Q: The target is stage III sporulation protein AB from Bacillota.

Target sequence: MKLIGALLVMAAGTMAGWLYSTLLQKRWRLLNALIQCFQWLETEVGYGSVPLGEAFARISGRVLGEANVLFSTFTAELQGAAGLTADEAWQRSLAQIREGLALKAEDWALLIDFGRTLGNTDREHQVSAIRQTIARLKHQAAAAEAECKKNERLYRYFGIAAGALVVLLFY

Starting minibinder: SAIEALVEFTASAFEQGARDIRKDARENIGGVRREAVFELVEILEEPFEQMMPQLRVPAERRRRAEERAARGSQ

Here is the predicted structure of the unmutated complex.
Amino acid sequence: MKLIGALLVMAAGTMAGWLYSTLLQKRWRLLNALIQCFQWLETEVGYGSVPLGEAFARISGRVLGEANVLFSTFTAELQGAAGLTADEAWQRSLAQIREGLALKAEDWALLIDFGRTLGNTDREHQVSAIRQTIARLKHQAAAAEAECKKNERLYRYFGIAAGALVVLLFY
Amino acid sequence: SAIEALVEFTASAFEQGARDIRKDARENIGGVRREAVFELVEILEEPFEQMMPQLRVPAERRRRAEERAARGSQ
């Protein structure tokens, strides 16, 4: 029966669009929160001359939400008695949180790359790595924002097409 | 798990709805109107097929994370 078919298409399309929009927005918000965290990290390490490990602990105490999961997990891994290097602790932290966060492969790659710079004790190199990571996160956040806007256009066109379909089926 | 089930239900519902509409158009609608119905269904299918893989990957990741947490509590 065409009424049931039209209702199923409209309900499924609306649900899919809403879920996808939510996913895109979660990624965009998470990327922006990470940028703020890394900017704080830059300030603590660069201006305050705070050791990198202590800077992460300070940020983990202040940040709420999904971005804090990364920093708190890393702090816990470093404080473990396993003798892990900073890189190893970072990579383990990323692996633990990866399935719970709405990030793309490119986003994870830049975080993985940042972790490889953590073995360096030179403060100037650490600040440079933090700045590079911020720049890459900003690029990804801009891409995420563009995806949100594209999805809003597609969702609007889907509604128009669904309306036209309903008219054709019943008129 | 709940999200994964919702994603798969949504995909099944859309596919069934599209089949029902095409069947009805073949049987009860003809000419230019039938062609317009088929074209509109294709227009609706295209963005849906782009969206569904994007939804399935995060849903599977969340399910695996929930399963690990449940096993770790034992």
């Amino acid at each position: 029966m065409k009424l049931i078919g039209a209702l199923l298409v409209m309900a499924a399309g609306t649900m899919a669009g809403w879920l996808y929009s939510t996913l895109l927005q979660k990624r965009w918000r998470l990327l922006n929160a990470l940028i703020q965290c890394f900017q704080w990290l830059e300030t603590e390490v660069g201006y305050g001359s705070v050791p990198l490990g202590e800077a992460f602990a300070r940020i983990s105490g202040r940040v709420l939400g999904e971005a804090n999961v990364l920093f708190s997990t890393f702090t816990a891994e470093l404080q473990g008695a396993a003798g892990l290097t900073a890189d190893e602790a970072w990579q383990r932290s990323l692996a633990q949180i990866r399935e719970g966060l709405a990030l793309k492969a490119e986003d994870w790659a830049l975080l993985i790359d940042f972790g490889r710079t953590l073995g360096n004790t030179d403060r100037e190199h650490q600040v440079s790595a933090i700045r590079q990571t911020i720049a890459r996160l900003k690029h990804q956040a801009a891409a995420a924002e563009a995806e949100c806007k594209k999805n809003e256009r597609l969702y609007r066109y889907f509604g128009i097409a669904a309306g036209a379909l309903v008219v054709l089926l019943f008129y | 798990s709940a999200i994964e089930a919702l994603v798969e239900f949504t995909a099944s519902a859309f596919e069934q709805g599209a089949r029902d509409i095409r069947k009805d158009a073949r049987e009860n609608i003809g000419g230019v109107r039938r062609e317009a119905v088929f074209e509109l269904v294709e227009i609706l299918e295209e963005p849906f097929e782009q969206m569904m893989p994007q939804l399935r990957v995060p849903a599977e990741r969340r399910r695996r994370a929930e399963e690990r947490a449940a096993r770790g509590s034992q």

All structures and binding outcomes here are computed rather than measured. What happens in the first round, when the binder takes R33S and Q54Y?

A: The pair is predicted to be harmful. Binder R33 rests against target L168 and hydrogen-bonds to the backbone of L168 and Y171, while binder Q54 lies against target Y20. Serine is probably too short to keep those bonds, but the variant cannot be placed reliably, and either mutation could be responsible. The starting design remains the current lead.

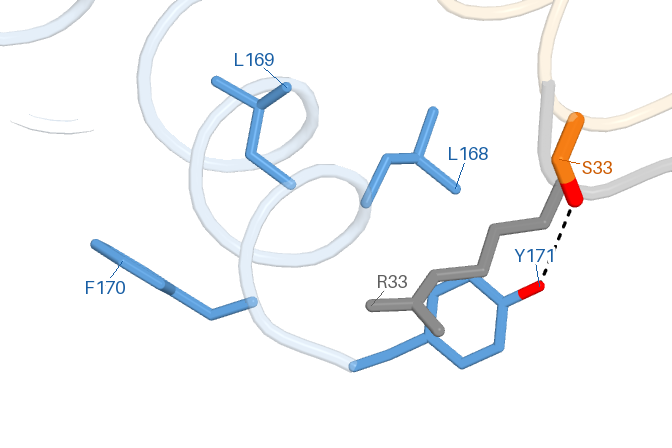
R33S beside target L168, L169, F170 and Y171, with the old side chain gray, the new one orange and target residues blue. Each close-up shows one of several predicted models, with close polar atoms joined by dashes; the discussion ignores those that don't recur across predictions.

Q: What about R62Q, in the binder's second helix?

A: It is predicted to be harmless, with no real gain, and is not kept. The arginine sits near target K26, another positive charge. Glutamine removes that pairing but makes no lasting contact, which suggests that the repulsion costs little.

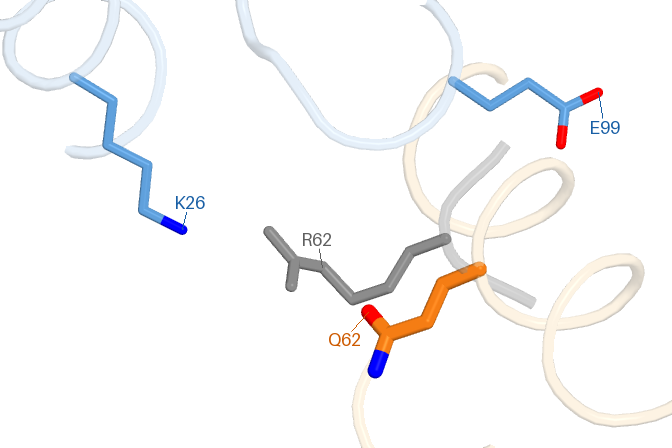
R62Q with target K26 and E99.

Q: How does G17N fare in the first helix?

A: The prediction is that it is harmful. Binder G17 only grazes target G5, L8 and V9. With asparagine, the binding arrangement becomes uncertain. Glycine may let the helices approach closely, leaving little room for a polar side chain.

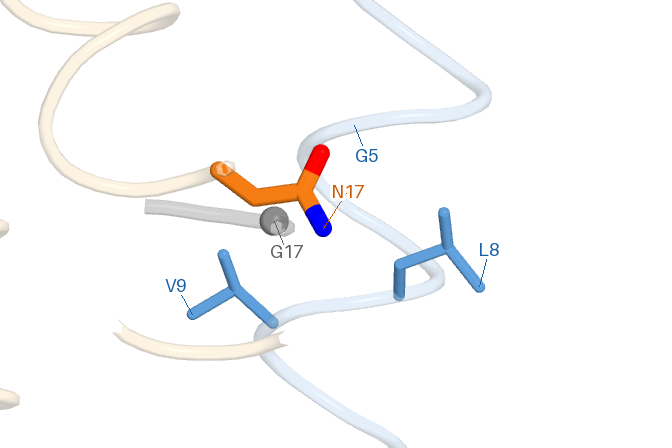
G17N facing target G5, L8 and V9.

Q: And D24E together with R68N?

A: These are predicted to be harmless but no better, so the current lead stands. Binder D24 already touches target K2, and the longer glutamate adds a salt bridge to it. Meanwhile, binder position 68 gives up its salt bridge to target E99. The gain and loss may cancel, or both may matter little.

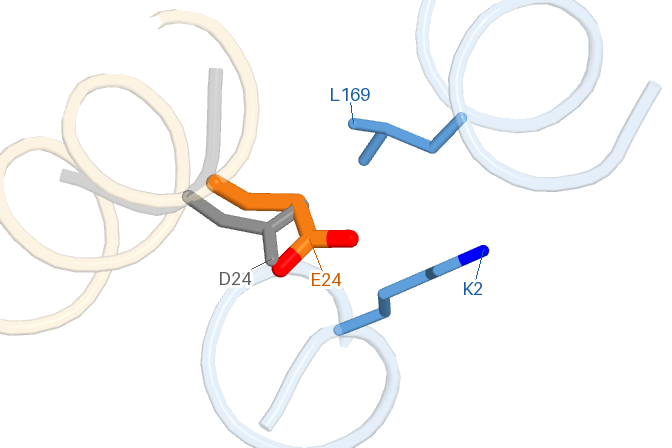
D24E near target K2 and L169.

Q: What does F14V do?

A: This mutation is predicted to be harmful. The ring of binder F14 lies against target V9, A12 and F158, linking stretches far apart in the target's sequence. Valine's contacts cannot be established, but although it is hydrophobic too, it probably lacks the reach to span that patch.

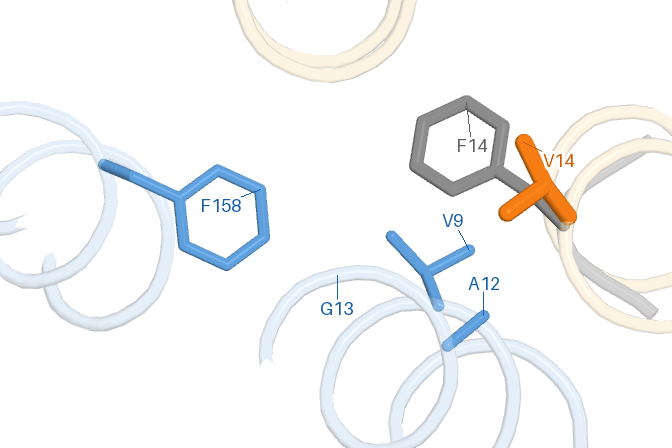
F14V among target V9, A12, G13 and F158.

Q: Suppose the binder takes G17F and R61N?

A: Together they are predicted to be harmful, and no dependable complex emerges. Beforehand, binder G17 just brushes target G5, L8 and V9, as binder R61 does target E99. Crowding at position 17 would fit both this result and G17N, though R61N may contribute.

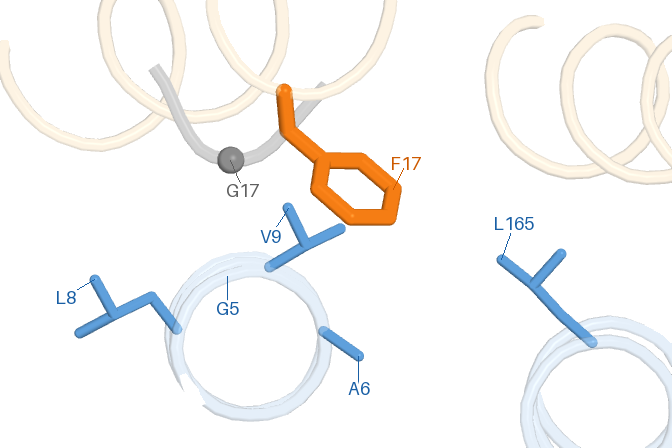
G17F with target G5, A6, L8, V9 and L165.

Q: What comes of V37N?

A: It is predicted to be harmful. Binder V37, in the second helix, nestles among target L165, L168 and L169. The variant's placement is unresolved, but an amide there would probably lose its hydrogen bonds to water and find no replacements among the leucine side chains.

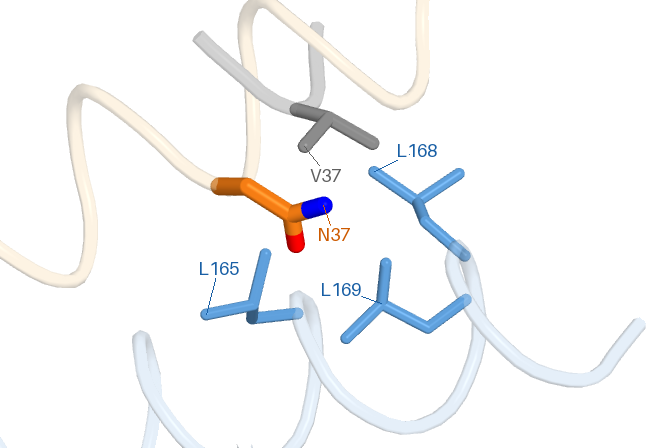
V37N overlaid on the earlier design's pose, beside target L165, L168 and L169.

Q: How about F14H with L55V?

A: That combination is predicted to be harmful. Binder F14 covers target V9, A12 and F158, and binder L55 meets target A16, L19 and Y20. Histidine is more polar and valine shorter than the residues they replace, so both patches could suffer. The variant has no trustworthy structure, and this round cannot separate the effects.

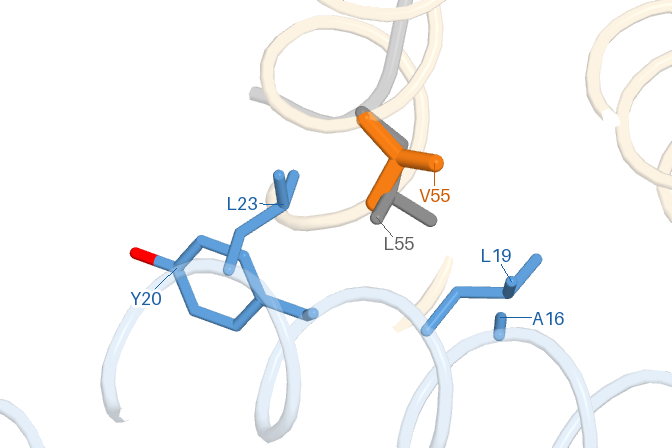
L55V with target A16, L19, Y20 and L23.

Q: What is the result of Q54P?

A: It is predicted to be helpful, and this variant becomes the current lead. Proline lies against target Y20 as glutamine did, while binder L55 loses contact with target A16. Those contacts do not explain the gain. Proline often disrupts helices, but here its ring may suit the tyrosine, or it may bend the second helix favorably.

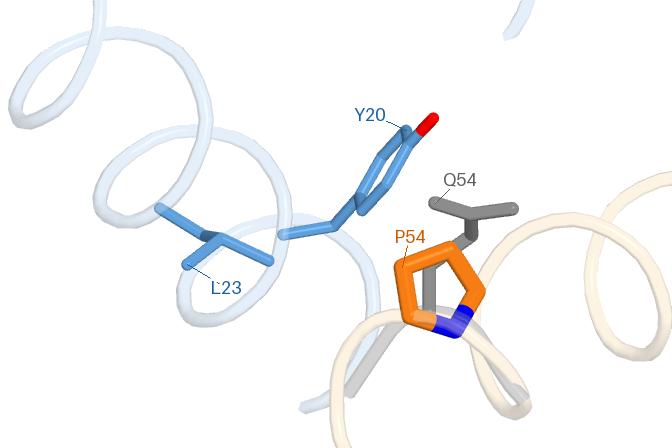
Q54P beside target Y20 and L23.

Q: With P54 in place, what does K23E do?

A: The charge reversal is predicted to be harmless, changing little, and is left out. Neither lysine nor glutamate at this first-helix position holds a contact with the target, which probably explains the indifference.

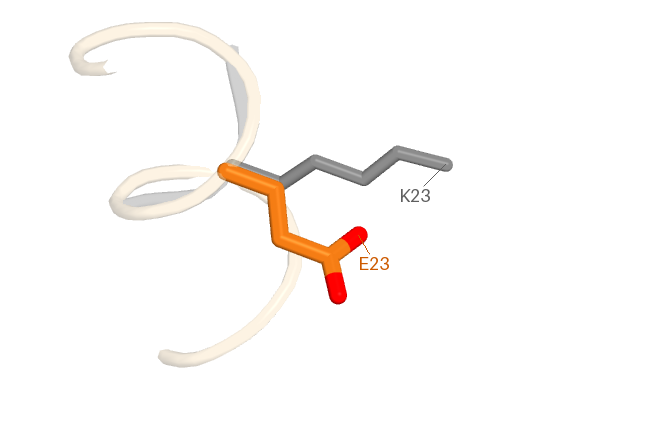
K23E, with no target residue close enough to draw.

Q: And E66R?

A: It too is predicted to be harmless, without improving on the current lead. Binder position 66, in the second helix, has no consistent target partner with either charge, and E66 stays.

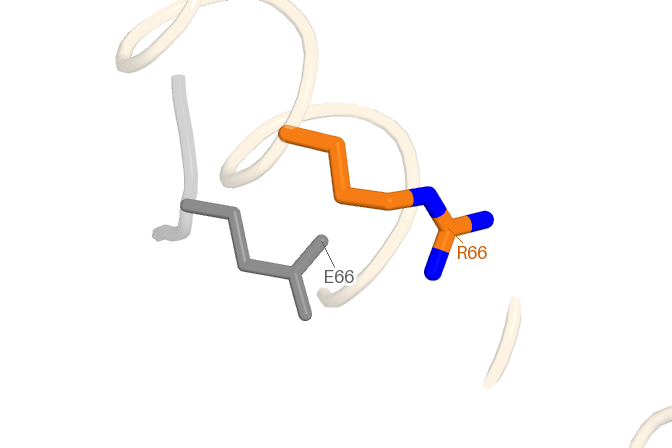
E66R with the old binder overlaid on the new pose and no target residue near enough to show.

Q: What happens with T10L and P54L?

A: They are predicted to be harmful as a pair. Binder T10 fits against target A12, M15 and A16, where leucine may be too bulky. P54L also removes the proline that helped beside target Y20. Where the leucines would sit is unclear, and neither can be blamed alone.

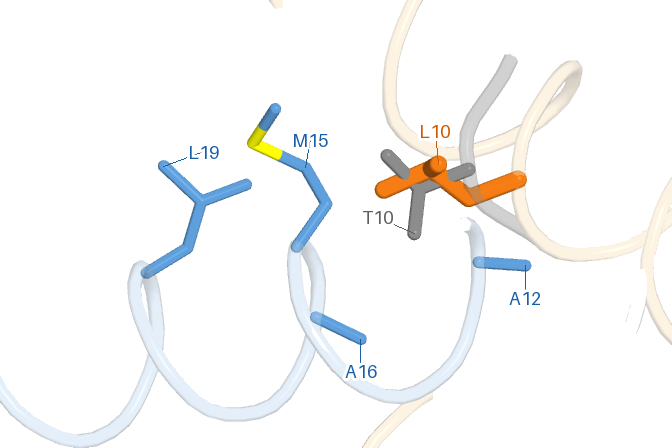
T10L facing target A12, M15, A16 and L19.

Q: How does the round with I29V and L55F turn out?

A: It is predicted to be very harmful. Binder I29, in the loop, only skims target L169, whereas binder L55 now sits against target L19 and L23. A rigid aromatic ring might not fit the leucine's space, but that is an inference, since the mutations come together and the variant has no reliable placement.

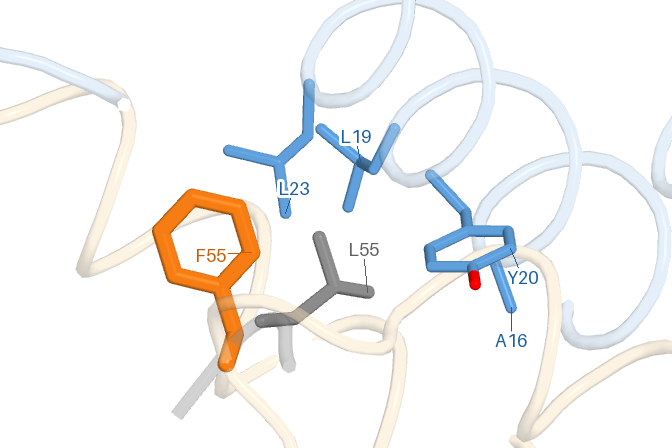
L55F overlaid on the earlier design's pose, with target A16, L19, Y20 and L23.

Q: What about F14H by itself?

A: Against the current lead, it is predicted to be very harmful. Phenylalanine's contacts with target V9, A12 and F158 give way to an uncertain binding arrangement. Histidine keeps a ring but adds polarity, while the earlier valine stays nonpolar but loses size. Together, the results suggest that this site needs both bulk and hydrophobicity.

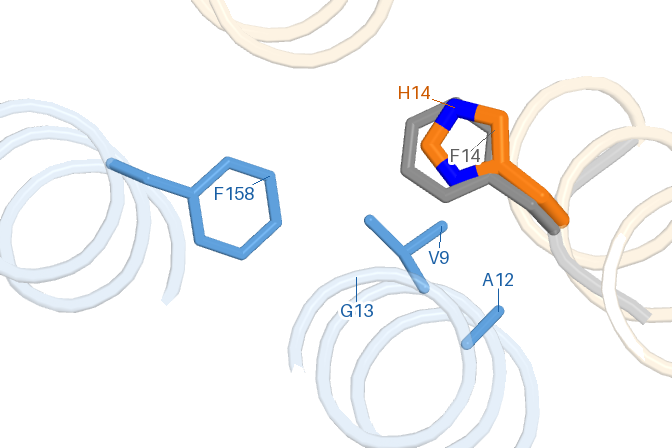
F14H among target V9, A12, G13 and F158.

Q: What does I29A do to the design?

A: It is predicted to be harmless, about level with the current lead, and is not adopted. The loop loses its glancing contact with target L169, while binder D20 gains a contact with target M1 and binder L44 with target L165. The isoleucine apparently contributes little that small adjustments cannot replace.

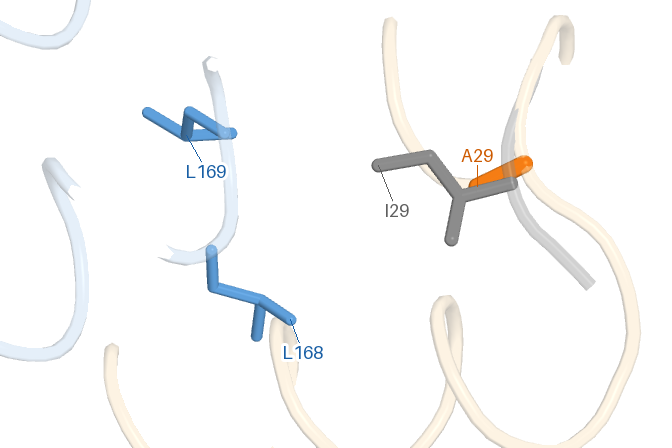
I29A near target L168 and L169.

Q: How does P58E fare?

A: This mutation is predicted to be very helpful and joins Q54P in the current lead. Binder P58 touches target L23 in the starting design but has no stable contact once P54 is present. Glutamate restores the contact with L23, presumably through the nonpolar stem of its side chain. Elsewhere, binder F48 meets target G13, binder L55 regains target A16, and binder R61 hydrogen-bonds to the backbone of target E99. No salt bridge appears for E58, so the benefit may come from removing a proline and letting the helix settle along the target.

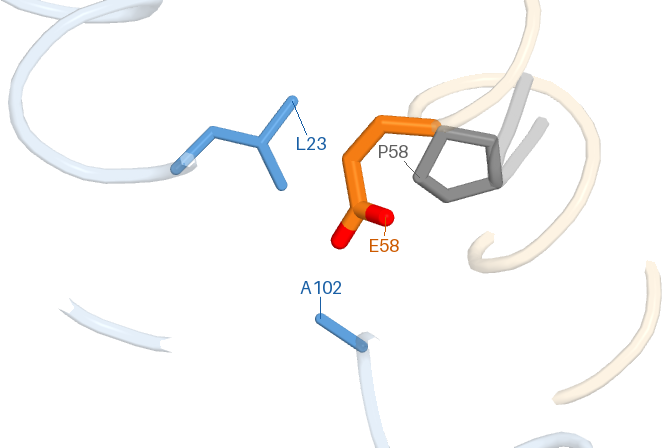
P58E with target L23 and A102.

Q: What follows from adding I29M and F48V?

A: The pair is predicted to be helpful, and both are carried forward. Binder M29 rests against target L169, which isoleucine only brushed. Binder F48 lay on target A12, G13 and A16, whereas valine just grazes target G13, A16 and F158. Binder F14 now reaches target G13, and binder M52 takes over from L55 at target A16, although binder R33 ends up near the like charge of target K2. The smaller valine may let its neighbors close in, but neither mutation can be credited separately.

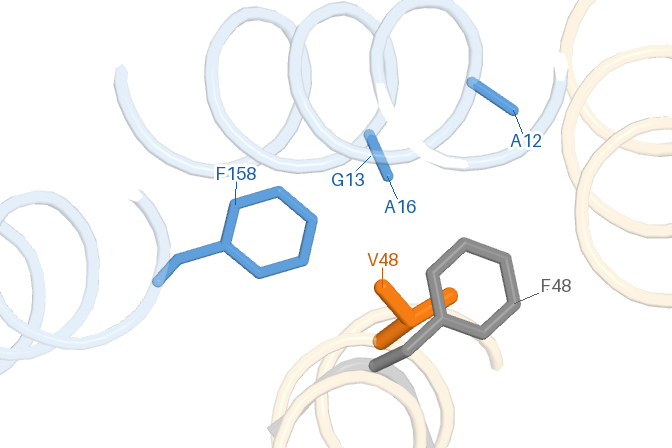
F48V with target A12, G13, A16 and F158.

Q: And I21L with M51T?

A: These are predicted to be harmless, with no net advantage, so neither is kept. At binder position 21, leucine retains target G5, V9 and L169 and trades L165 for A6. At position 51, threonine keeps target Y20, loses A16 and G17, and both touches and hydrogen-bonds to target Y155. Binder P47 gains contacts with target Y155 and F158, including a backbone hydrogen bond to Y155. However, binder M29 and V37 lose target L169, and binder V41 loses target L165. Gains in one region appear to be offset in another.

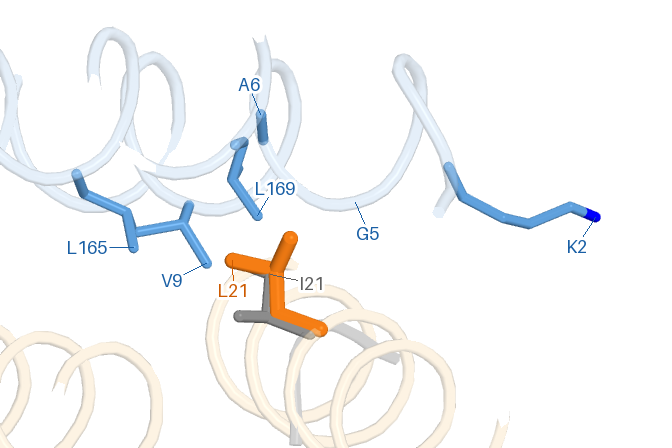
I21L among target K2, G5, A6, V9, L165 and L169.

Q: Which design is best overall?

A: The one carrying I29M, F48V, Q54P and P58E. It is predicted to bind far better than the start, and its interface is modelled with confidence.

Its sequence is: SAIEALVEFTASAFEQGARDIRKDARENMGGVRREAVFELVEILEEPVEQMMPPLRVEAERRRRAEERAARGSQ

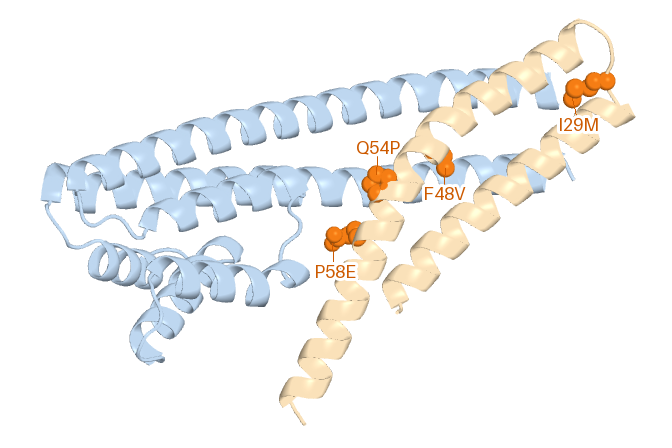
The whole final complex, with the target pale blue, the binder pale orange and side chains that differ from the start as orange spheres.

Q: What does this target want from a binder?

A: The predictions favor a closely fitted, largely hydrophobic face on two helices. They prefer a large nonpolar ring at binder position 14, against target V9, A12, G13 and F158, and tiny glycine at binder position 17. Binder position 37 is best left nonpolar among target L165, L168 and L169. Binder I21, L40, V41 and L44 extend that surface, though their individual importance is untested.

Further along the second helix, the predictions favor binder P54 against target Y20 and glutamate over proline at position 58, against target L23. Support for binder T10, M29, V48 and L55 is less direct, coming from paired mutations.

They argue against shrinking binder F14, adding polarity at 14 or 37, enlarging G17 and, more tentatively, resizing L55. Charge changes at binder positions 23, 62 and 66 make little difference, so shape and nonpolar fit appear to matter more than charge at the edges.